Interviewer: A tryptophan on a loop stands out at this site on Lectin BRA-3-like, from oysters (Ostreidae).

The target sequence is: MTRVIGYIVLFLLHTAFSCSPGWTQFGNSCYHVSTEHESWMDGMRMCQMHGGYLAHVESQSEDDFLKQLMKQNGIDEAWLGGSDWTMEGTWVWEPDGHMFLYSNFAQGRPNNYQGENCLSKEHGHSYKWDDDDCDSHRSYLCEKPAVGNVNGIIG

The starting minibinder, 65 residues long, is: MEELKKEFEELRKELLEIAEKLGPYRKKRVYKFVERVSKSASKGASEEFLRIFIEFLRSQLNYLQ

Here is the predicted structure of the unmutated complex.
Amino acid sequence: MTRVIGYIVLFLLHTAFSCSPGWTQFGNSCYHVSTEHESWMDGMRMCQMHGGYLAHVESQSEDDFLKQLMKQNGIDEAWLGGSDWTMEGTWVWEPDGHMFLYSNFAQGRPNNYQGENCLSKEHGHSYKWDDDDCDSHRSYLCEKPAVGNVNGIIG
Amino acid sequence: MEELKKEFEELRKELLEIAEKLGPYRKKRVYKFVERVSKSASKGASEEFLRIFIEFLRSQLNYLQ
């Protein structure tokens, strides 16, 4: 009896919800898709005001989750945290500048050019990625670390 | 906060000085980048926000040098 109760408590702690209201957990992160529209830079600022950043997409499963999050919220286009600001044609996740290990650009993209290009996820491309004008206003996807269970506190 | 604002401004100036030595296309890219960062920062800057944009400015500066 005591062992069973102990397992149930441990199991519940490992599955405890750890995101703020309005944010949805996937893996070790919490995500939010905005209803308001902002430029890419202002989208980053808005995410930062909530303790996060524009979402980094590191896997197909994360990409698929974000697609469902956008669909559930009726959002057709959203900024992701990718840019080629530093070197045109070289896409990195901002602000830390690491290269993409996973990518899901729509066919023929990036076709980017002139000006700085910012990364968006778009219903019109089956929620694949497109390079877009950073000054365009659209929804944005935010990511922040999930507040973990007892193990996540040990930081 | 005042130290972060000072660092931000110093990096912004340094980046624009380097931009003046670039060709027209790259110069325009740097000016546009700085404009966007400065405009966004002016809308309300926490210390965390300023640190993020300081990182952006440093990354751009390192690449152009």

How do they meet?

Designer: That tryptophan is the target's Trp85, and the binder's second helix rests against it and Met41. The third helix covers the target's Trp40, Met44, Pro95 and their neighbours. All structures and binding effects here are computed predictions, with nothing measured in a laboratory.

Interviewer: Take the starting design as the current lead. True or false: F56M would outperform it.

Designer: False, the two are predicted to tie. On the third helix, Phe56 touches the target's Trp40, Met41, Met44, Glu94 and Pro95. Methionine keeps Trp40 and Met41 and trades the rest for Trp85, apparently an even exchange. Phe56 stays.

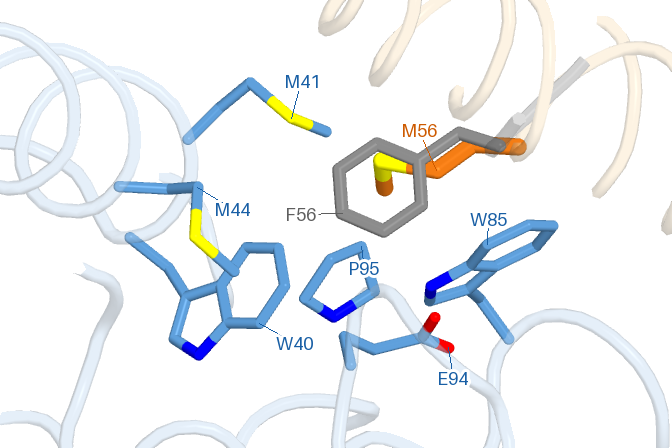
F56M, with the old side chain gray, the new one orange, and target residues including Trp40, Met41 and Trp85 blue. These views use one predicted model apiece and draw its polar contacts as dashes; the text follows the consensus of the predictions, so the two can differ.

Interviewer: I need a binder at least as good as the current lead. Does F53N clear that bar?

Designer: Yes, it is predicted to match it, though the edit isn't kept. Phe53, on the third helix, lies against the target's Met41, which asparagine only grazes. New contacts elsewhere may compensate, including a salt bridge from binder Lys32 to target Asp135.

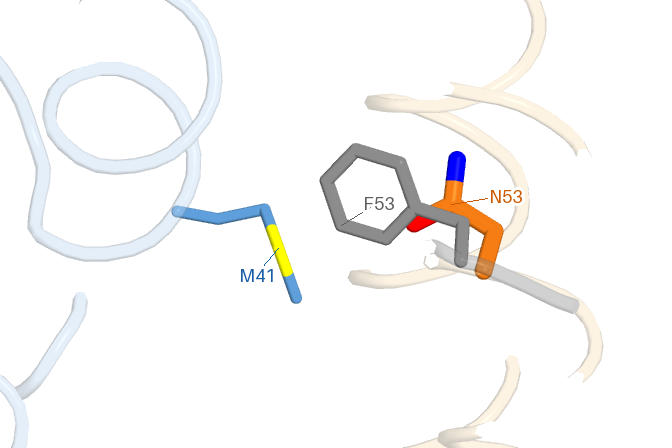
F53N beside the target's Met41.

Interviewer: What is the expected affinity change for F56N?

Designer: A decrease. This mutant has no reliably placed complex, so its contacts are unknown. A small polar amide is presumably a poor replacement for a ring covering the target's greasy Trp40, Met41 and Met44.

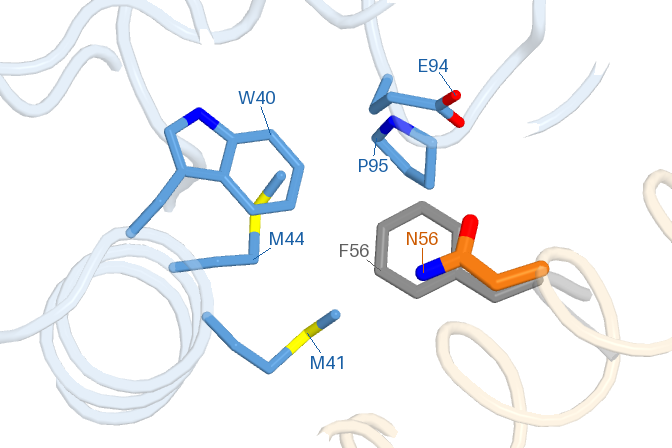
F56N with the target's Trp40, Met41, Met44 and Pro95.

Interviewer: Is binding worse or better with I52A?

Designer: Probably worse, as modelled. Ile52 on the third helix reaches the target's Gln48 and Pro95, while alanine reaches only Pro95. Binder Phe56 also loses target Met41, so the shorter side chain may loosen the surrounding packing.

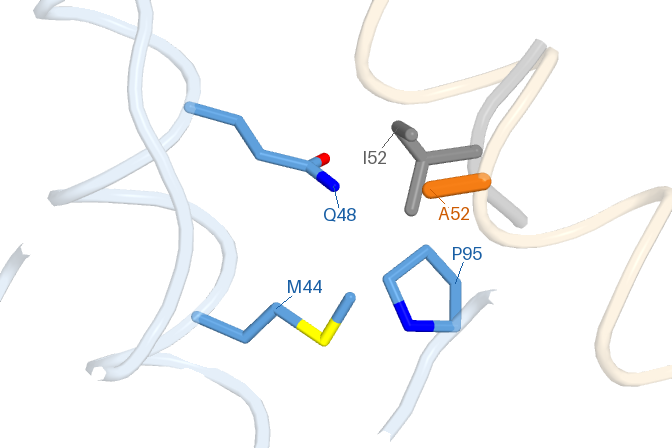
I52A with the target's Met44, Gln48 and Pro95.

Interviewer: True or false: the Y63L mutant would outperform the current lead.

Designer: True, by a large predicted margin, and it becomes the current lead. Near the end of the third helix, Tyr63 lies on the target's Thr86 and Met87; leucine takes Met87 and Val92. The smaller aliphatic group may let the second helix settle too, since binder Val30, Lys32 and Phe33 gain contacts with target Thr86, Asp135 and Met41, respectively.

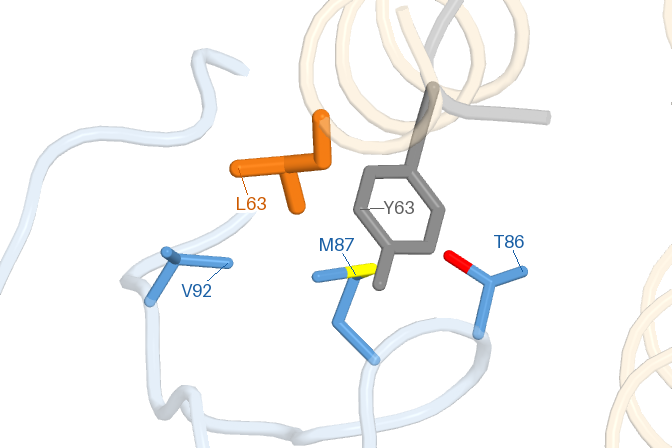
Y63L with the target's Thr86, Met87 and Val92.

Interviewer: With Leu63 in place, does S59Y at least match the current lead?

Designer: No, it is predicted to fall far short. Ser59 on the third helix hydrogen-bonds to the target's Glu94. Tyrosine instead reaches Gly97 and bonds to its backbone, while binder Val30 and Phe33 lose target Thr86. The bulky ring may disturb how the helices sit.

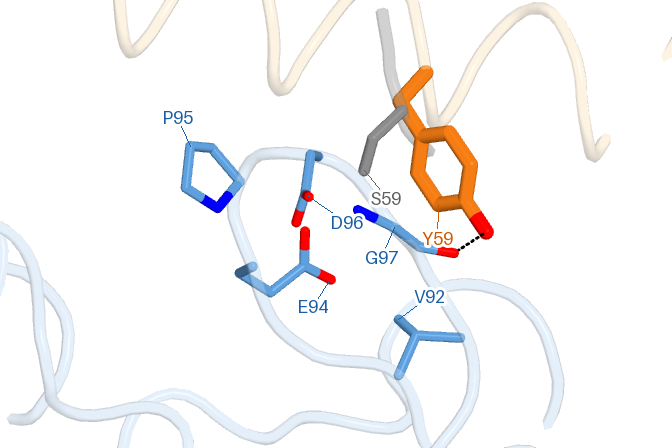
S59Y with the target's Glu94, Pro95 and Gly97.

Interviewer: What affinity change should I expect from F49R?

Designer: A large predicted decrease. Phe49, early in the third helix, rests on the target's Arg45 and Gln48. Arginine gives up Gln48 and puts a positive charge beside Arg45, so repulsion is a likely cause.

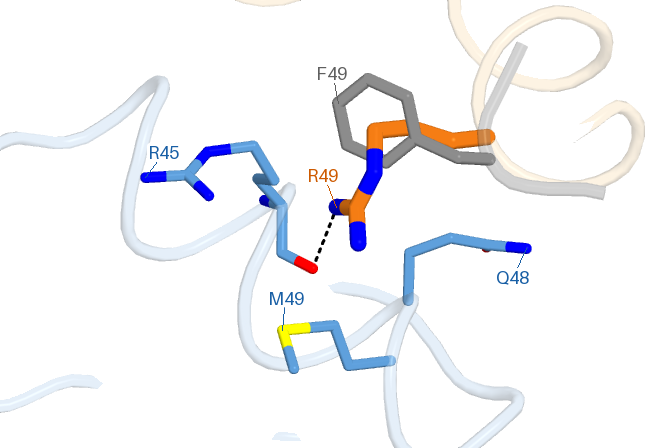
F49R with the target's Arg45, Gln48 and Met49.

Interviewer: Is binding worse or better with F56R?

Designer: Far worse, the prediction says. In the current lead, Phe56 contacts the target's Trp40, Met41, Trp85 and Glu94. Arginine forms a salt bridge with Glu94 and hydrogen bonds to Thr86 and the Pro95 backbone. Those polar links apparently cannot repay the lost hydrophobic packing.

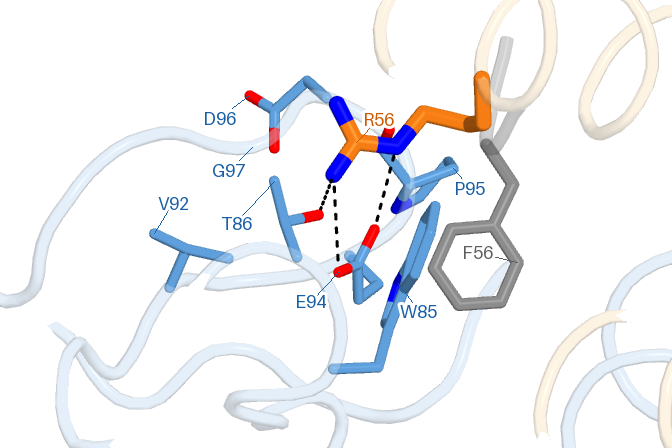
F56R with the target's Trp85, Thr86, Glu94 and Pro95.

Interviewer: True or false: E48H would beat the current lead.

Designer: False, it is expected to underperform badly. Glu48 on the binder's third helix hardly reaches the target's Gln48, whereas histidine leans on it and bonds to its backbone. Binder Leu64 loses target Met87, but the contacts don't explain so large a drop.

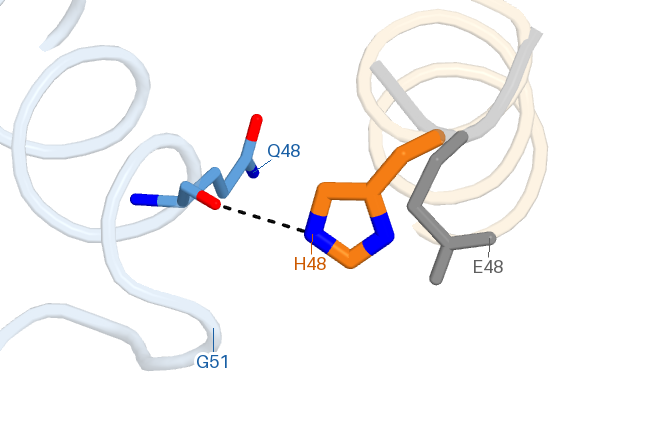
E48H with the target's Gln48 and Gly51.

Interviewer: Does R29W clear the bar set by the current lead?

Designer: No, its predicted binding falls far below it. From the second helix, Arg29 hydrogen-bonds to the target's backbone at Asp84, Trp85 and Gly115 and pairs with Asp84's charge. The mutant's placement is uncertain, but a neutral indole is unlikely to reproduce that network.

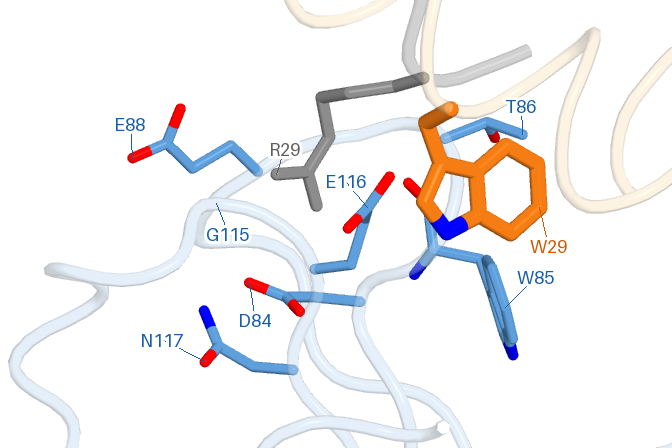
R29W laid onto the earlier design's pose, with the target's Asp84, Trp85, Glu88 and Gly115.

Interviewer: How is affinity expected to change with R36E?

Designer: It is predicted to drop sharply. Arg36 on the second helix lies across the target's Met41 and Trp85 and forms a salt bridge with Asp135. Glutamate keeps Trp85 but sets one negative charge near another, probably turning attraction into repulsion.

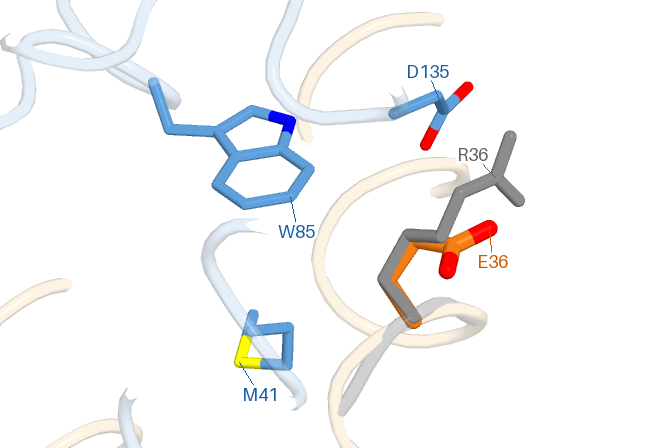
R36E with the target's Met41, Trp85 and Asp135.

Interviewer: Worse or better with K32V?

Designer: Much worse, as computed. Lys32 on the second helix forms salt bridges with the target's Glu116 and Asp135. Valine, short and uncharged, merely brushes Trp85, which suggests that reach or positive charge matters beside this acidic patch.

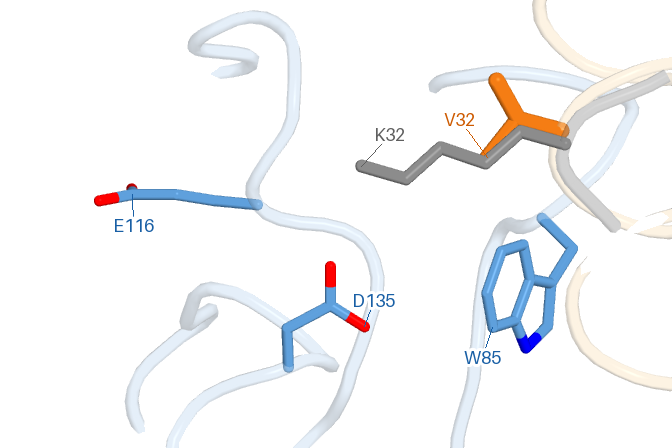
K32V with the target's Trp85, Glu116 and Asp135.

Interviewer: True or false: R29M would bind better than the current lead.

Designer: False, it is predicted to do far worse. Arg29's backbone bonds and salt bridge give way to faint contact with the target's Trp85, Gly115 and Asn117, and the binder shifts position. With tryptophan also failing, arginine's charged, hydrogen-donating tip looks like the important feature.

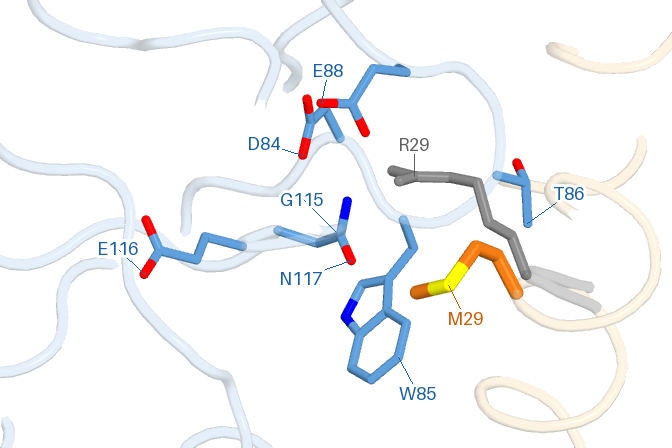
R29M with the target's Asp84, Trp85, Gly115 and Asn117.

Interviewer: Is the S59F mutant at least as good as the current lead?

Designer: No, it misses by a wide predicted margin. No dependable arrangement emerges, but phenylalanine cannot supply serine's hydrogen bond to the target's Glu94. As with tyrosine, a ring may be too large here.

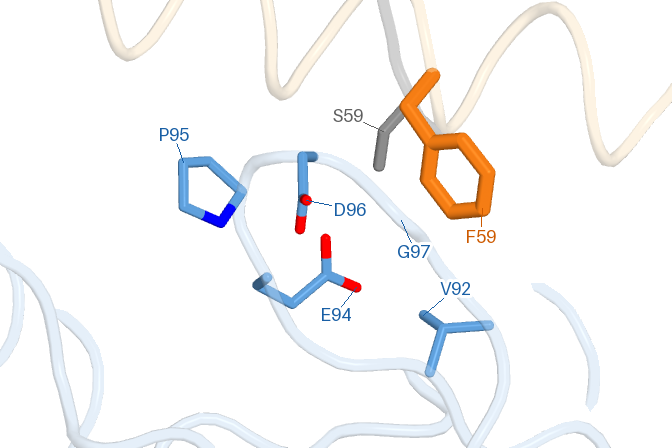
S59F with the target's Val92, Glu94 and Gly97.

Interviewer: What is the expected effect of K43Q on affinity?

Designer: A decrease. Lys43 on the second helix makes a salt bridge with the target's Asp42, though it sits near the positive Arg45. Glutamine hydrogen-bonds to Arg45 but forfeits the bridge, which may be worth more. Binder Tyr25 also loses its hydrogen bond to target Glu88.

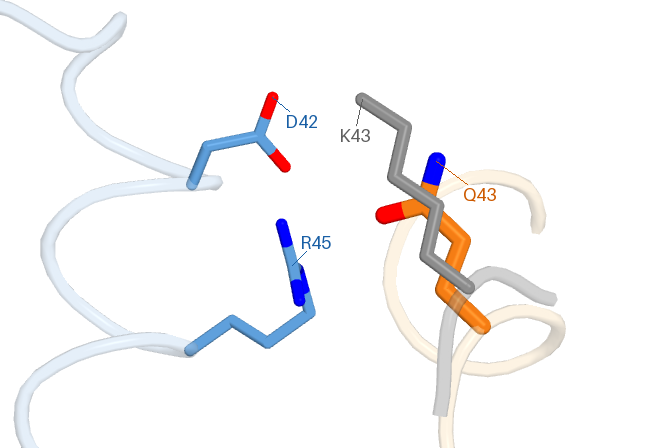
K43Q with the target's Asp42 and Arg45.

Interviewer: Is binding worse or better with F56M, now alongside Leu63?

Designer: Better, in the prediction, and this mutant becomes the current lead. Methionine keeps phenylalanine's contacts with the target's Trp40, Met41 and Glu94, and exchanges Trp85 for Met44 and Pro95. Binder Ile52 gains target Tyr53, although binder Lys32 loses its bridge to Asp135. The same edit ties alongside Tyr63, so Leu63 may seat the helix in a way that suits a flexible side chain.

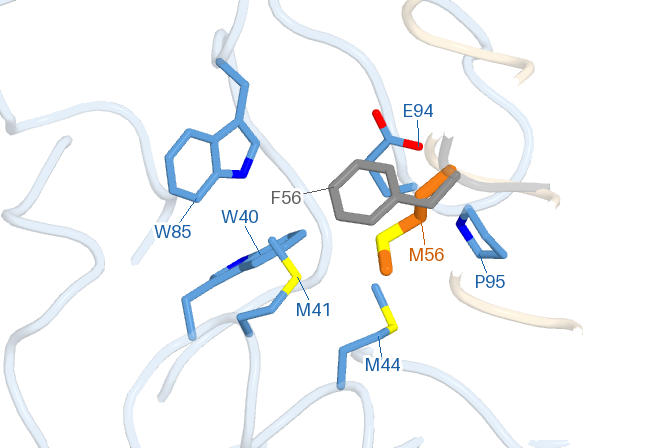
F56M with the target's Trp40, Met41, Met44 and Pro95.

Interviewer: True or false: adding F53M would outperform that design.

Designer: False, it is predicted to underperform. Phe53 now touches the target's Met41 and Arg45; methionine keeps only Met41, and binder Phe33 loses its own contact there. Since asparagine is tolerated in the starting design, the ring's value may depend on its surroundings.

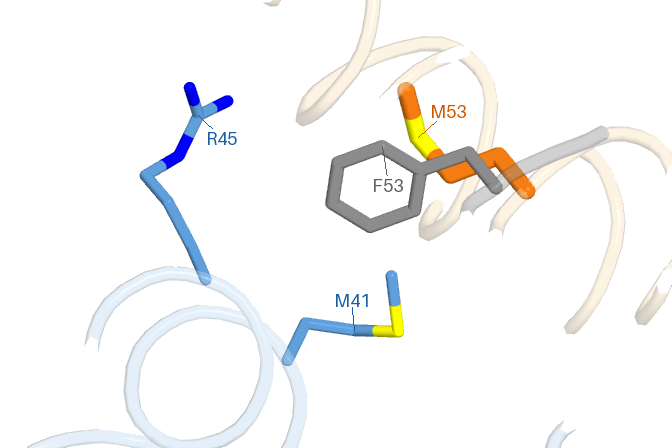
F53M with the target's Met41 and Arg45.

Interviewer: Does Y25K meet the current lead's standard?

Designer: Yes, it draws level in predicted binding. Tyr25 on the second helix touches and hydrogen-bonds to the target's Glu88, and lysine substitutes a salt bridge. Either partner seems to satisfy that carboxylate. Tyr25 stays.

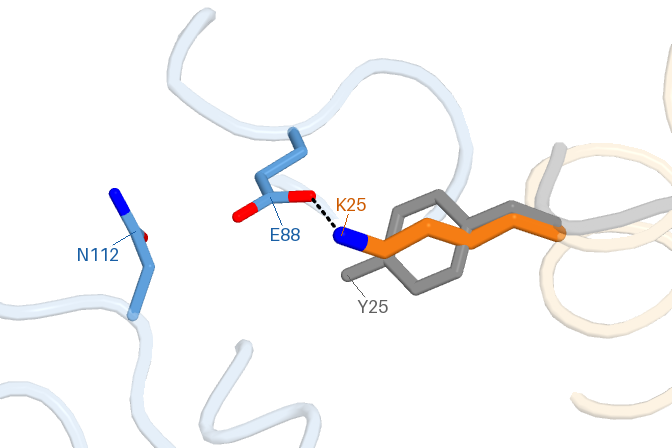
Y25K with the target's Glu88 and Asn112.

Interviewer: What is the expected affinity change for Q60N?

Designer: None to speak of, so Gln60 stays on the third helix. The shorter amide still hydrogen-bonds to the target's Thr86 and Glu94, though it misses the Thr86 backbone. Binder Ser59 loses its bond to Glu94, perhaps offset by new salt bridges from binder Arg29 and Lys32.

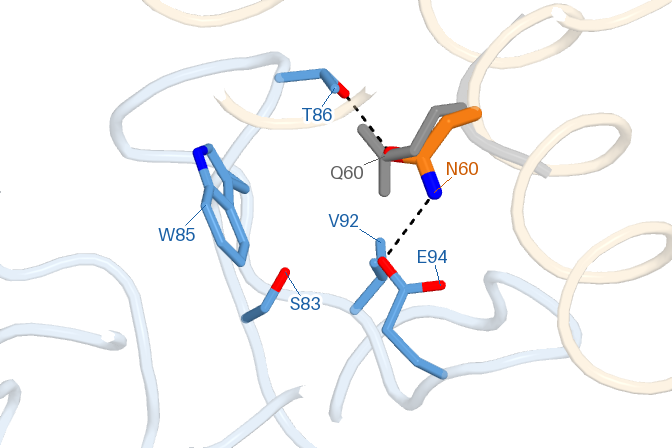
Q60N with the target's Thr86 and Glu94.

Interviewer: Which design comes out best overall?

Designer: The one carrying Y63L and F56M. It is predicted to bind far better than the start, with a confidently modelled interface.

Its sequence is: MEELKKEFEELRKELLEIAEKLGPYRKKRVYKFVERVSKSASKGASEEFLRIFIEMLRSQLNLLQ

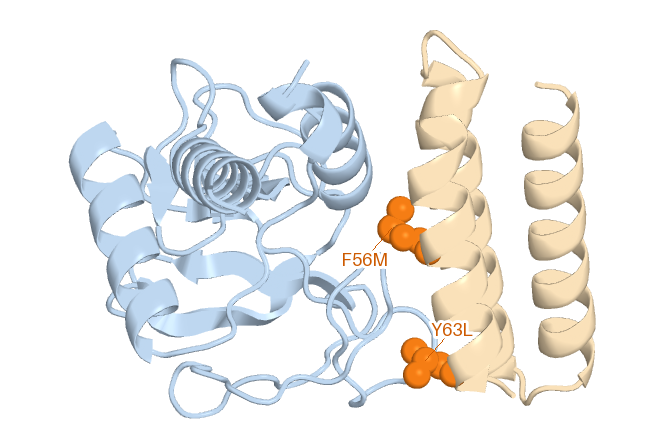
The whole final complex, with the target pale blue, the binder pale orange, and the side chains changed by F56M and Y63L as orange spheres.

Interviewer: What does this target want from a binder?

Designer: On the third helix, the predictions favor well-fitted hydrophobic side chains: leucine at 63 against the target's Val92 and, with it, methionine at 56 against Trp40, Met41, Met44 and Pro95. They also favor keeping the binder's Phe49, probably Ile52, and Phe53 in the final setting. Near the target's Glu94 and Thr86, they prefer a small serine at 59 and accept either amide at 60.

On the second helix, they favor long, positive side chains facing the target's acids: Arg29 at Asp84 and the neighbouring backbone, Arg36 at Asp135, Lys43 at Asp42, and Lys32 near Trp85 and its acidic neighbours. Position 25 can meet Glu88 with tyrosine or lysine.

They disfavor polar residues at binder position 56, aromatic rings at 59, hydrophobic replacements at 29 or 32, histidine at 48, and charges at 36 or 49 that repel the target's own.